Designing a minibinder against a Flavobacterium glycosyltransferase 2-like domain

This site asks a binder to handle greasy side chains, polar backbone and negative charge within one small area. It joins a hydrophobic strand, a loop with backbone groups free to hydrogen bond, and a helix that carries a tryptophan beside a glutamate. The target is a glycosyltransferase 2-like domain-containing protein from Flavobacterium, and the binder has 77 residues.

Target sequence: MLAIIIPYYKLTFFEATLQSLAAQTCQDFKVYIGDDASPENPAMLLEKYKGKFDFVYHRFATNLGGTSLTKQWERCITLSGNEEWLMILGDDDVLGRM

Starting design: SFYVHFNGGNHAIAIPKKAPKATPEKLAELARRLFRIIPPLAARMGPEEGVRDAEEVIRLLPPEDAAEVREIRRELQ

The predicted pose of the binder on its target:
Amino acid sequence: MLAIIIPYYKLTFFEATLQSLAAQTCQDFKVYIGDDASPENPAMLLEKYKGKFDFVYHRFATNLGGTSLTKQWERCITLSGNEEWLMILGDDDVLGRM
Amino acid sequence: SFYVHFNGGNHAIAIPKKAPKATPEKLAELARRLFRIIPPLAARMGPEEGVRDAEEVIRLLPPEDAAEVREIRRELQ
């Protein structure tokens, strides 16, 4: 089982990221989207992908990526559960066919 | 050990989440360090698709980047 961590801040390329996850033929993963207190609300976009793959979304109260990207990634990783594997996927990256 | 997957210019790095010293803080640090070796790795792999384990990644990288990956492996044990 794979935990895919998405530190989220910018909406601009995010649909391509979500579409690449929905396109996977193997869905043995869970996605954890950690919102870095973005001014760009992804709610309407995320609704389009509900049920397409297994994901959860959490909005943090404060922006950390502007001062420490590592701290933003750390708290996003903490959202995940007992998966055996971890992957960081940016909000502007696409996942190729696995 | 970790794995790198390349597909058409995209990359993905899978890190073992349950390593004995793998706190969220440590995993974040290791992931950031691994992301920095992607450009030199991609330059060495060319357009090939595939999955590489840490040993293969070390063989493909320049010496200084390979040394960093070896240290990351040690820290995951």
């Amino acid at each position: 089982m794979l935990a895919i961590i998405i530190p989220y801040y910018k909406l601009t390329f995010f649909e391509a990221t979500l579409q690449s996850l929905a396109a996977q033929t193997c869905q043995d993963f869970k996605v954890y989207i950690g919102d870095d207190a973005s001014p760009e609300n992804p709610a309407m976009l995320l609704e389009k992908y509900k049920g397409k793959f297994d994901f959860v979304y959490h909005r943090f109260a404060t922006n950390l990526g502007g001062t420490s990207l590592t701290k933003q990634w750390e708290r996003c990783i903490t959202l995940s559960g007992n998966e055996e594997w971890l992957m960081i996927l940016g909000d502007d990256d696409v996942l190729g066919r696995m | 050990s970790f794995y790198v997957h390349f597909n058409g210019g995209n990359h993905a790095i899978a890190i073992p989440k349950k390593a004995p010293k793998a706190t969220p803080e440590k995993l974040a640090e290791l992931a950031r360090r691994l992301f920095r070796i992607i450009p030199p790795l991609a330059a060495r792999m060319g357009p090939e698709e595939g999955v590489r384990d840490a040993e293969e990644v070390i063989r493909l990288l320049p010496p200084e980047d390979a040394a960093e990956v070896r240290e990351i492996r040690r820290e995951l044990q």

All structures and effects on binding described here come from computational prediction, and none from laboratory measurement.

In the starting design, the binder's second strand runs along the target's strand at W85 to I88, and the following binder loop meets the target's loop at S80 to E84. The binder's first helix lies against the target helix bearing W73, E74 and I77. Each step applies one or more swaps to the running best, and they are carried forward only if the prediction improves.

Step 1. Predicted affinity for S1A is reduced. The binder's first residue sits in a loop and only grazes target W85, whether it is serine or alanine. The swap removes a hydroxyl, but the contacts do not explain the loss. The starting design remains the running best.

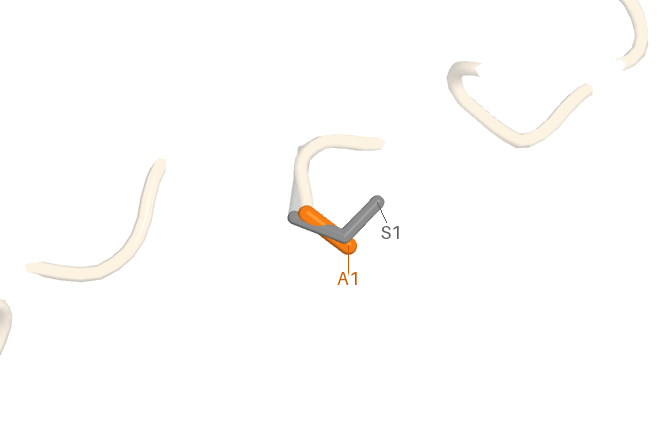
Close-up of S1A, with no target residue near enough to draw; close-ups show the old side chain in gray, the new one in orange and target residues in blue. The close-ups each come from a single predicted structure, whose polar contacts are dashed; the text counts only contacts that most of the models share.

Step 2. Versus the running best, R32A is predicted to bind about equally well. The arginine, in the binder's first helix, lies against target L69, T70 and W73 and hydrogen bonds to T70. Alanine only brushes T70 and W73. The arginine's contacts therefore seem to add little, perhaps because ordering a long, flexible side chain costs about what they return. R32 stays.

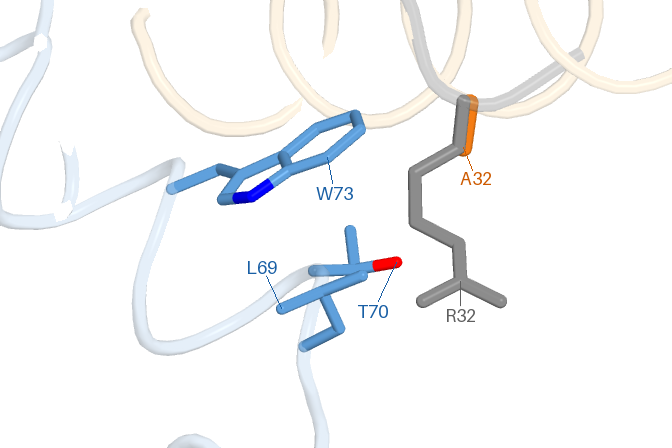
R32A beside target L69, T70 and W73.

Step 3. With K17H+K18R, the modelled binder holds the target less firmly. In the binder's loop, K17 touches target A3, E83, W85 and L86, and hydrogen bonds to S80 and the backbones of G81 and E84. Histidine keeps much of this but gives up A3 and trades the G81 bond for one to the E83 backbone. Binder R18 rests against target E84 and lacks the lysine's bond to the N82 backbone. The lysines probably fit this loop better, though the cost cannot be divided between them. Both are retained.

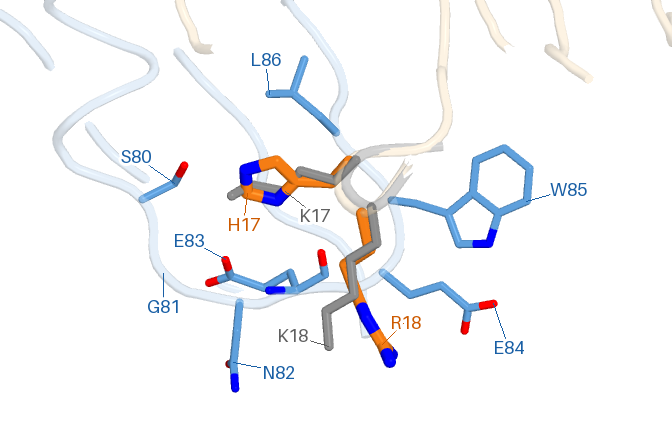
K17H+K18R with the target's residues S80 to L86.

Step 4. N10S+I15N is expected to make the binder far less potent at binding the target. Both positions are in the binder's second strand, where N10 skims target V94 and G96, and I15 pairs backbone to backbone with target L86. The variant has no reliable placement on the target. Asparagine could still make the backbone bond, so a polar side chain beside a greasy strand is a plausible cause, although N10S may contribute. The pair is dropped.

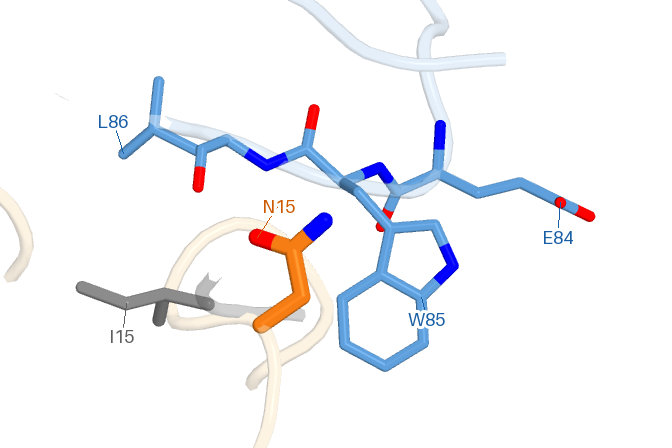
I15N, laid onto the earlier design's pose, near target E84, W85 and L86.

Step 5. Predicted affinity for A28Y falls sharply. A28, in the binder's first helix, sits against target W73 and E74, and with tyrosine there the prediction finds no dependable binding arrangement. Alanine lets two helices approach closely, and the likely reading is that this spot has no room for a large ring. A28 stays.

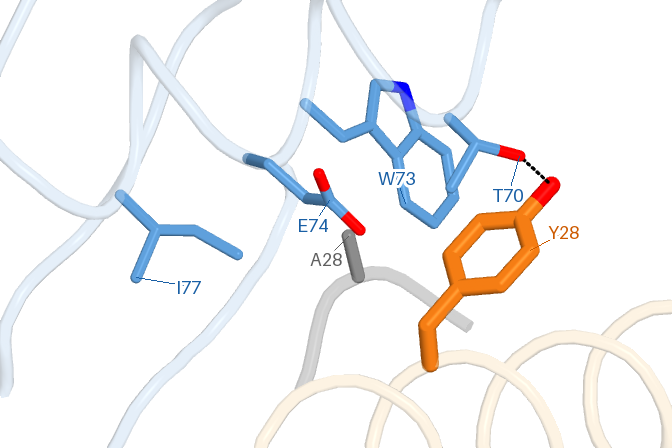
A28Y among target T70, W73, E74 and I77.

Step 6. Versus the running best, A31R binds worse in the prediction. On the same binder helix, A31 touches target W73. Arginine instead forms a salt bridge with target E74 and leans on I77 and L86, and the binder shifts. Some contacts appear elsewhere, but binder K17 loses target A3, and binder K18 and N7 lose their bonds to the backbones of target N82 and R97. The salt bridge apparently does not repay the rearrangement needed to house so long a side chain. The swap is discarded.

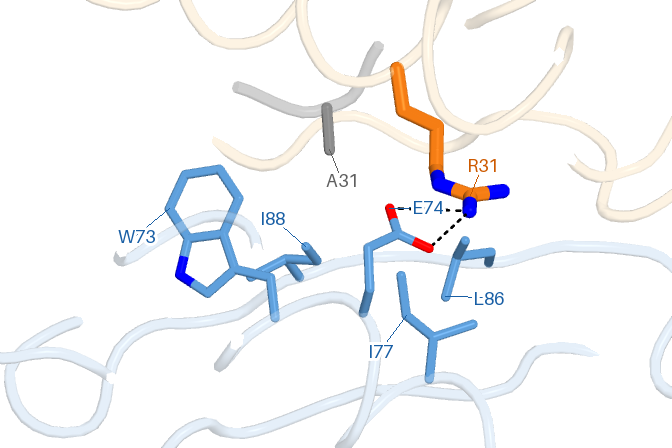
A31R with target W73, E74, I77, L86 and I88.

Step 7. With I13L, the binder's predicted hold on the target weakens. Either side chain, in the binder's second strand, makes only glancing contact with target L86, M87 and I88. Binder K18 gains a contact with target E84, which does not account for a loss. Isoleucine branches close to the backbone and generally favors strands more than leucine does, so the cause may lie in the binder's own fold. I13 stays.

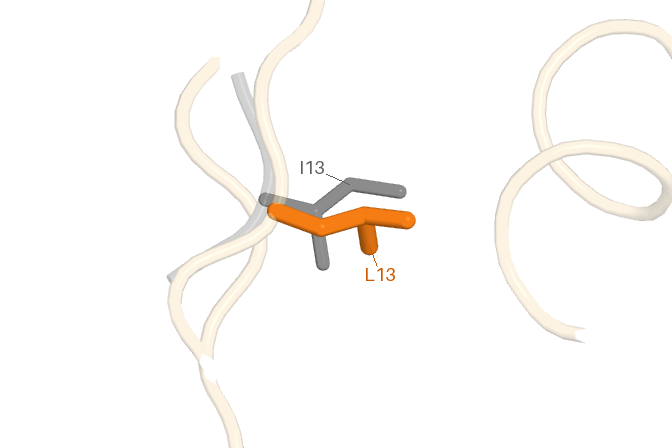
Close-up of I13L, with no target residue close enough to be drawn.

Step 8. H5W+F35L is expected to leave the binder about as potent as the running best. H5, in the binder's first strand, just reaches target M98, while tryptophan finds no lasting contact. In the binder's helix, F35 touches target W73 and I88, and leucine keeps only W73. Binder R32 also stops resting against target T70. Unless the swaps offset each other, neither original ring seems essential. The pair is not carried forward.

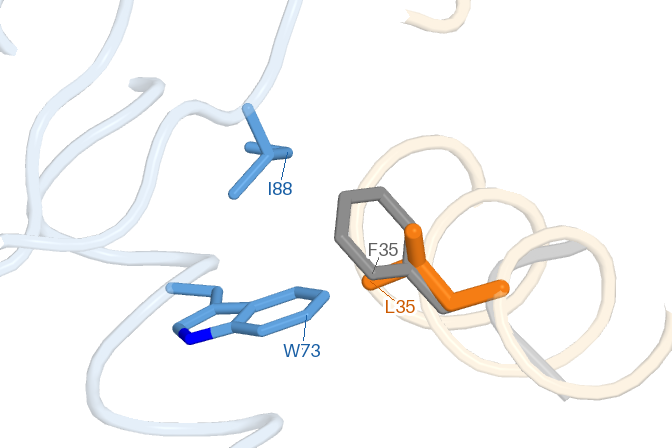
F35L next to target W73 and I88.

Step 9. Predicted affinity for Y3H+A31T is improved. In the binder's first strand, histidine lies against target W85 as tyrosine did. In the helix, threonine keeps alanine's contact with target W73 and adds I88. Elsewhere, binder N10, I15 and P24 gain contact with target V94, L86 and T78 respectively, while binder R32 and F35 lose some packing. Threonine may fill a small gap without the displacement seen with arginine, but neither swap is tested alone, so the credit belongs to the pair. This design becomes the running best.

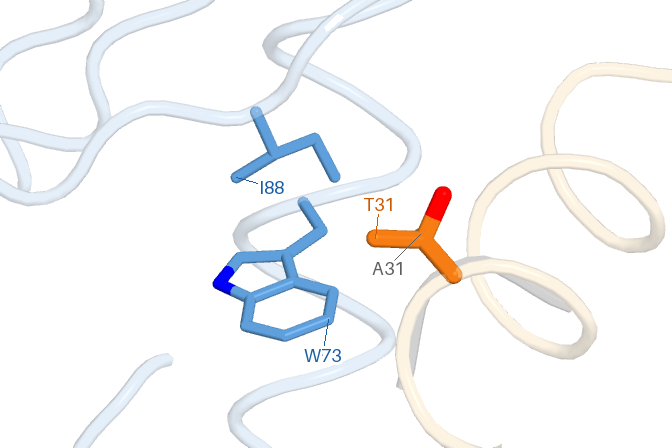
A31T next to target W73 and I88.

Step 10. Versus the new running best, F2Y+E25P is predicted to bind worse. Binder position 2, in a loop, grazes target W85 with either ring. E25, near the start of the binder's first helix, puts a negative charge close to target E74. Proline removes that repulsion and still touches E74, so the contacts do not explain the decline. Proline's rigid backbone or the added tyrosine hydroxyl could be responsible. Neither swap is kept.

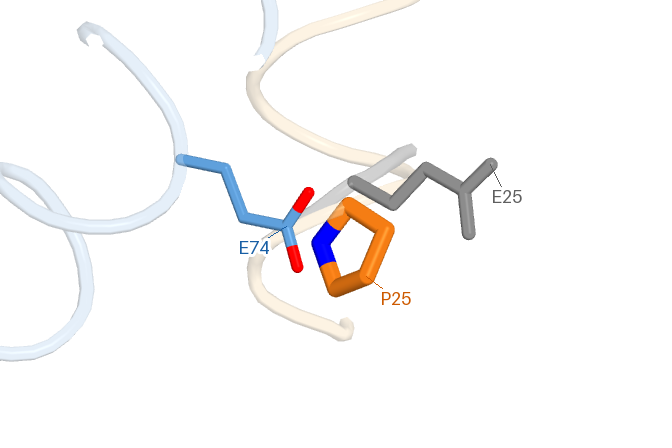
E25P facing target E74.

Step 11. With A28D, the binder is computed to hold the target much less firmly. The alanine in the binder's helix rests against target W73, and the aspartate variant has no credible bound pose. Aspartate would bring a negative charge against the tryptophan ring and close to target E74. Together with the tyrosine result, this suggests that the position needs a small, nonpolar side chain. A28 stays.

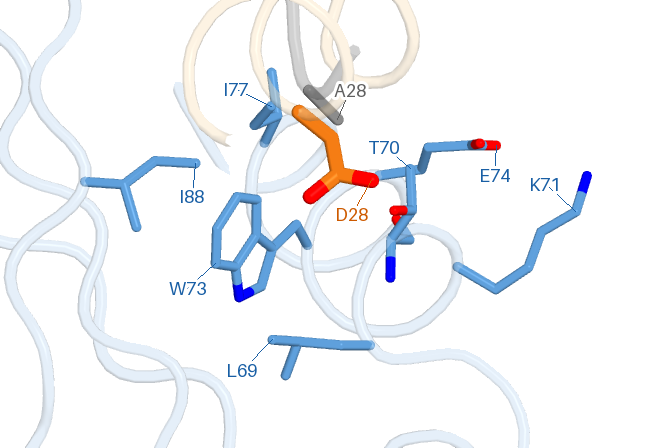
A28D, laid onto the earlier design's pose, among target L69, T70, K71, W73, E74, I77 and I88.

Step 12. I15P+K17F is predicted to render the binder far less potent, and no convincing complex emerges. In the running best, binder I15 meets target L86 through both packing and a backbone bond, and binder K17 adds a salt bridge with target E83 to its hydrogen bonds. Proline has no backbone NH and fits strands poorly, while phenylalanine has neither the lysine's charge nor its side-chain hydrogen bonding. Either change could be enough, and both are dropped.

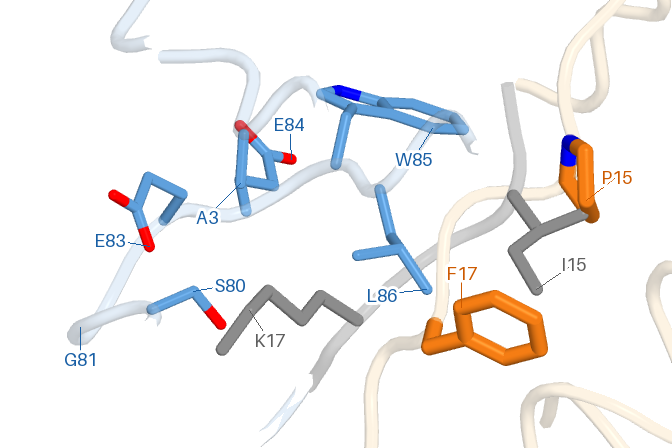
I15P+K17F, laid onto the earlier design's pose, with target A3, S80, G81 and E83 to L86.

Step 13. Predicted affinity for N10R+L27Y drops steeply. In the binder's second strand, N10 rests against target V94, whereas arginine only skirts D92 and V94. In the binder's helix, L27 bridges target I77 and L86, and tyrosine keeps only L86. Binder I15 and K17 also lose packing with target L86 and A3 respectively, and binder K18 loses its bond to target N82. The larger ring may pry apart the junction of helix and strand, though its effect is not separated from the arginine's. The running best is unchanged.

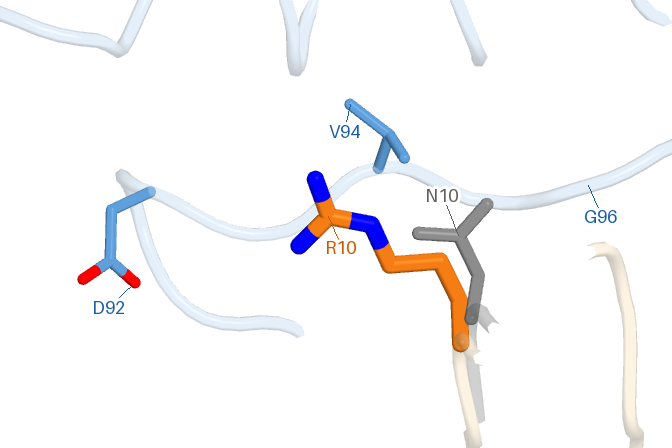
N10R near target D92, V94 and G96.

Step 14. Versus the running best, A14G+K18P binds far worse in the prediction. Position 14, in the binder's second strand, touches target W85 to M87 only lightly before and after. In the binder's loop, K18 lies against target N82 and hydrogen bonds to its backbone, while proline makes no consistent contact. Binder N10 also loses target V94. Glycine may loosen the strand while proline distorts the loop, and their shares cannot be told apart. Both are discarded.

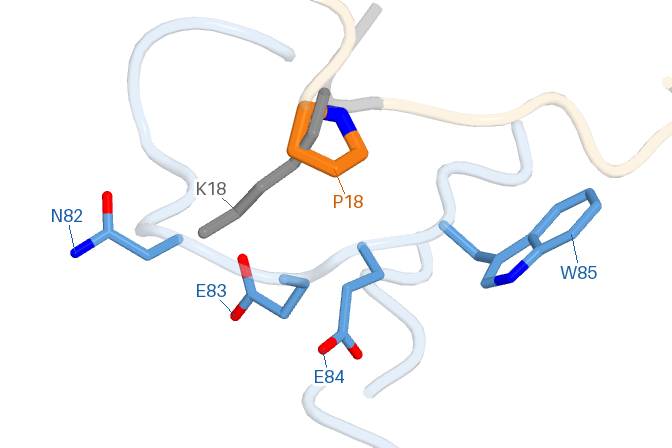
K18P beside target N82, E83, E84 and W85.

Step 15. With I15K, the predicted hold on the target is much weaker. The binder's isoleucine contacts target L86 and pairs with its backbone, whereas the lysine variant cannot be placed with confidence. This swap isolates the position, and lysine keeps the backbone NH, so the side chain itself appears to matter. A charged tip probably suits these greasy surroundings poorly, and a preference for a nonpolar strand former also fits the asparagine and proline results. I15 stays.

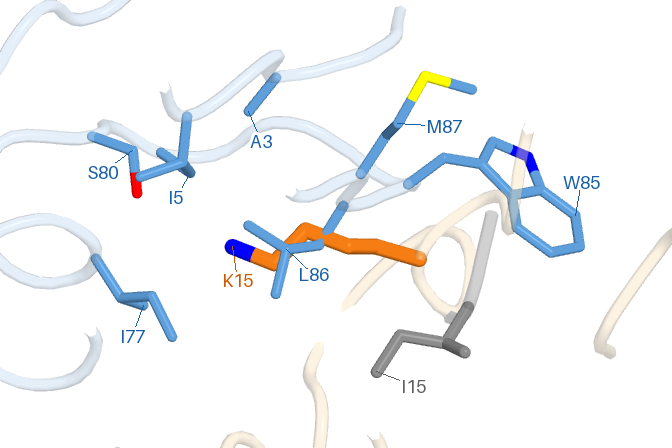
I15K, laid onto the earlier design's pose, among target A3, I5, I77, S80, W85, L86 and M87.

Step 16. L27P is expected to make the binder far less potent than the running best. The binder's leucine spans target I77 and L86, and with proline the prediction no longer settles on a trustworthy complex. Proline is too short to replace that reach, and it interrupts the backbone hydrogen bonding of a helix. Lost packing and a distorted helix are both plausible causes. L27 stays.

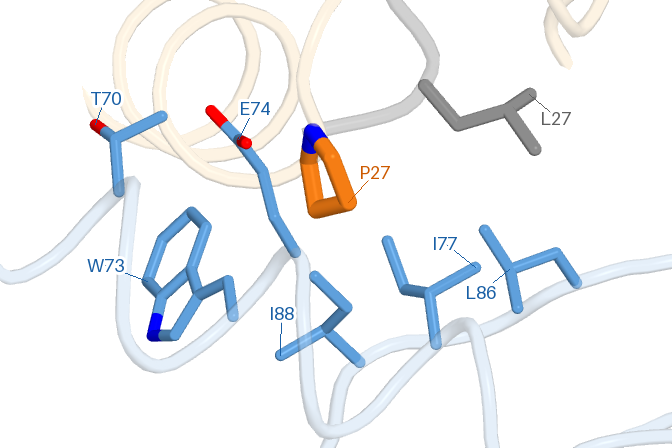
L27P, laid onto the earlier design's pose, among target T70, W73, E74, I77, L86 and I88.

Step 17. Predicted affinity for H5P is lower. The histidine in the binder's first strand only brushes target M87 and M98, while proline nestles against M87, L95 and M98. Binder R32 and F35 also regain target W73 and I88 respectively. These fuller contacts do not explain the decline. Since the pair containing H5W was tolerated, the trouble may be specific to proline, which can disrupt pairing between the binder's own strands. H5 stays.

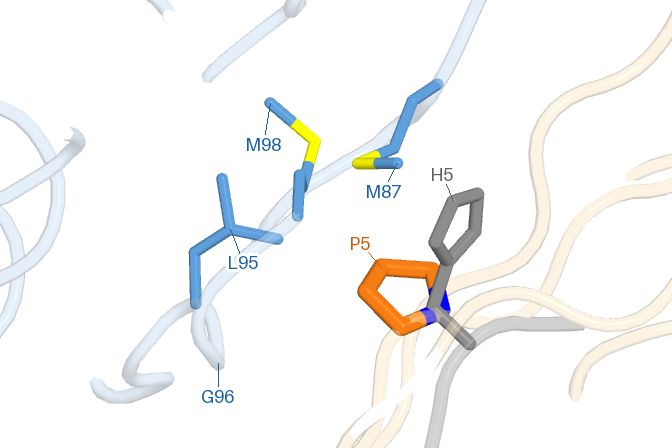
H5P with target M87, L95, G96 and M98.

Step 18. Versus the running best, E25R is predicted to bind better. The glutamate in the binder's helix sits beside target E74, like charge against like. Arginine keeps the contact and turns it into a salt bridge, and the gain comes even though binder N10 and I15 lose packing with target V94 and L86. The pair containing E25P also removed the repulsion but did not help, so the new attraction probably matters. E25R is carried forward.

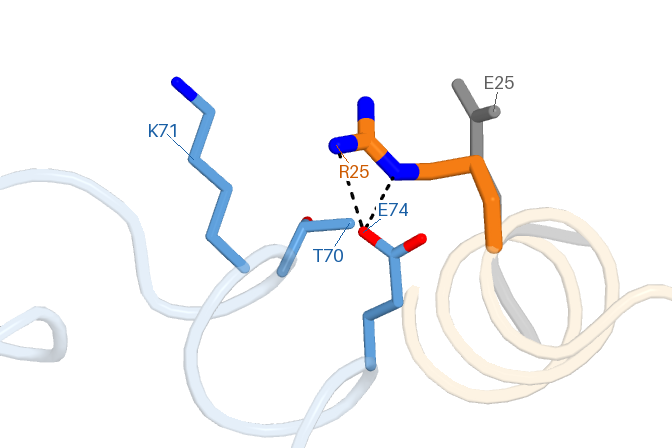
E25R near target T70, K71 and E74.

The best design overall is the starting design with Y3H+E25R+A31T. It is predicted to bind better than the start, and its interface is modelled with confidence.

Final design: SFHVHFNGGNHAIAIPKKAPKATPRKLAELTRRLFRIIPPLAARMGPEEGVRDAEEVIRLLPPEDAAEVREIRRELQ

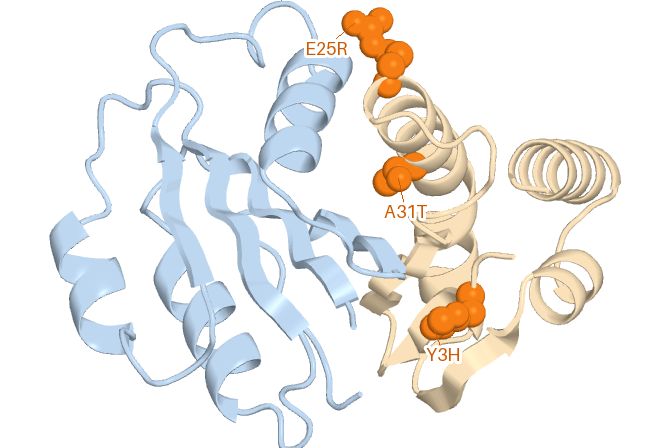
The whole final complex, with the target in pale blue, the binder in pale orange and the side chains that differ from the start as orange spheres.

Along the target's strand and loop, the predictions favor a binder that pairs with the backbone at L86 and E84. Binder position 15 does best with a nonpolar strand former, as in I15, and position 13 prefers isoleucine to leucine. Binder K17 and K18 supply the hydrogen bonds to target S80, G81 and N82. Every variant replacing either lysine fares worse, though always with a second swap present.

Against the target's helix, the predictions favor closely matched size and complementary charge. That means leucine at binder position 27 to span target I77 and L86, alanine at 28 against target W73, and arginine at 25 opposite target E74. Threonine at binder position 31, touching target W73 and I88, is favored together with histidine at 3 against target W85. The binder's R32 and F35 appear more forgiving.

The predictions argue against bulk or negative charge at binder position 28, a long side chain at 31, charge at 15, and proline in the binder's strands or within its contacting helix. An added contact or salt bridge is most promising when it leaves the binder's fold and its seating on the target undisturbed.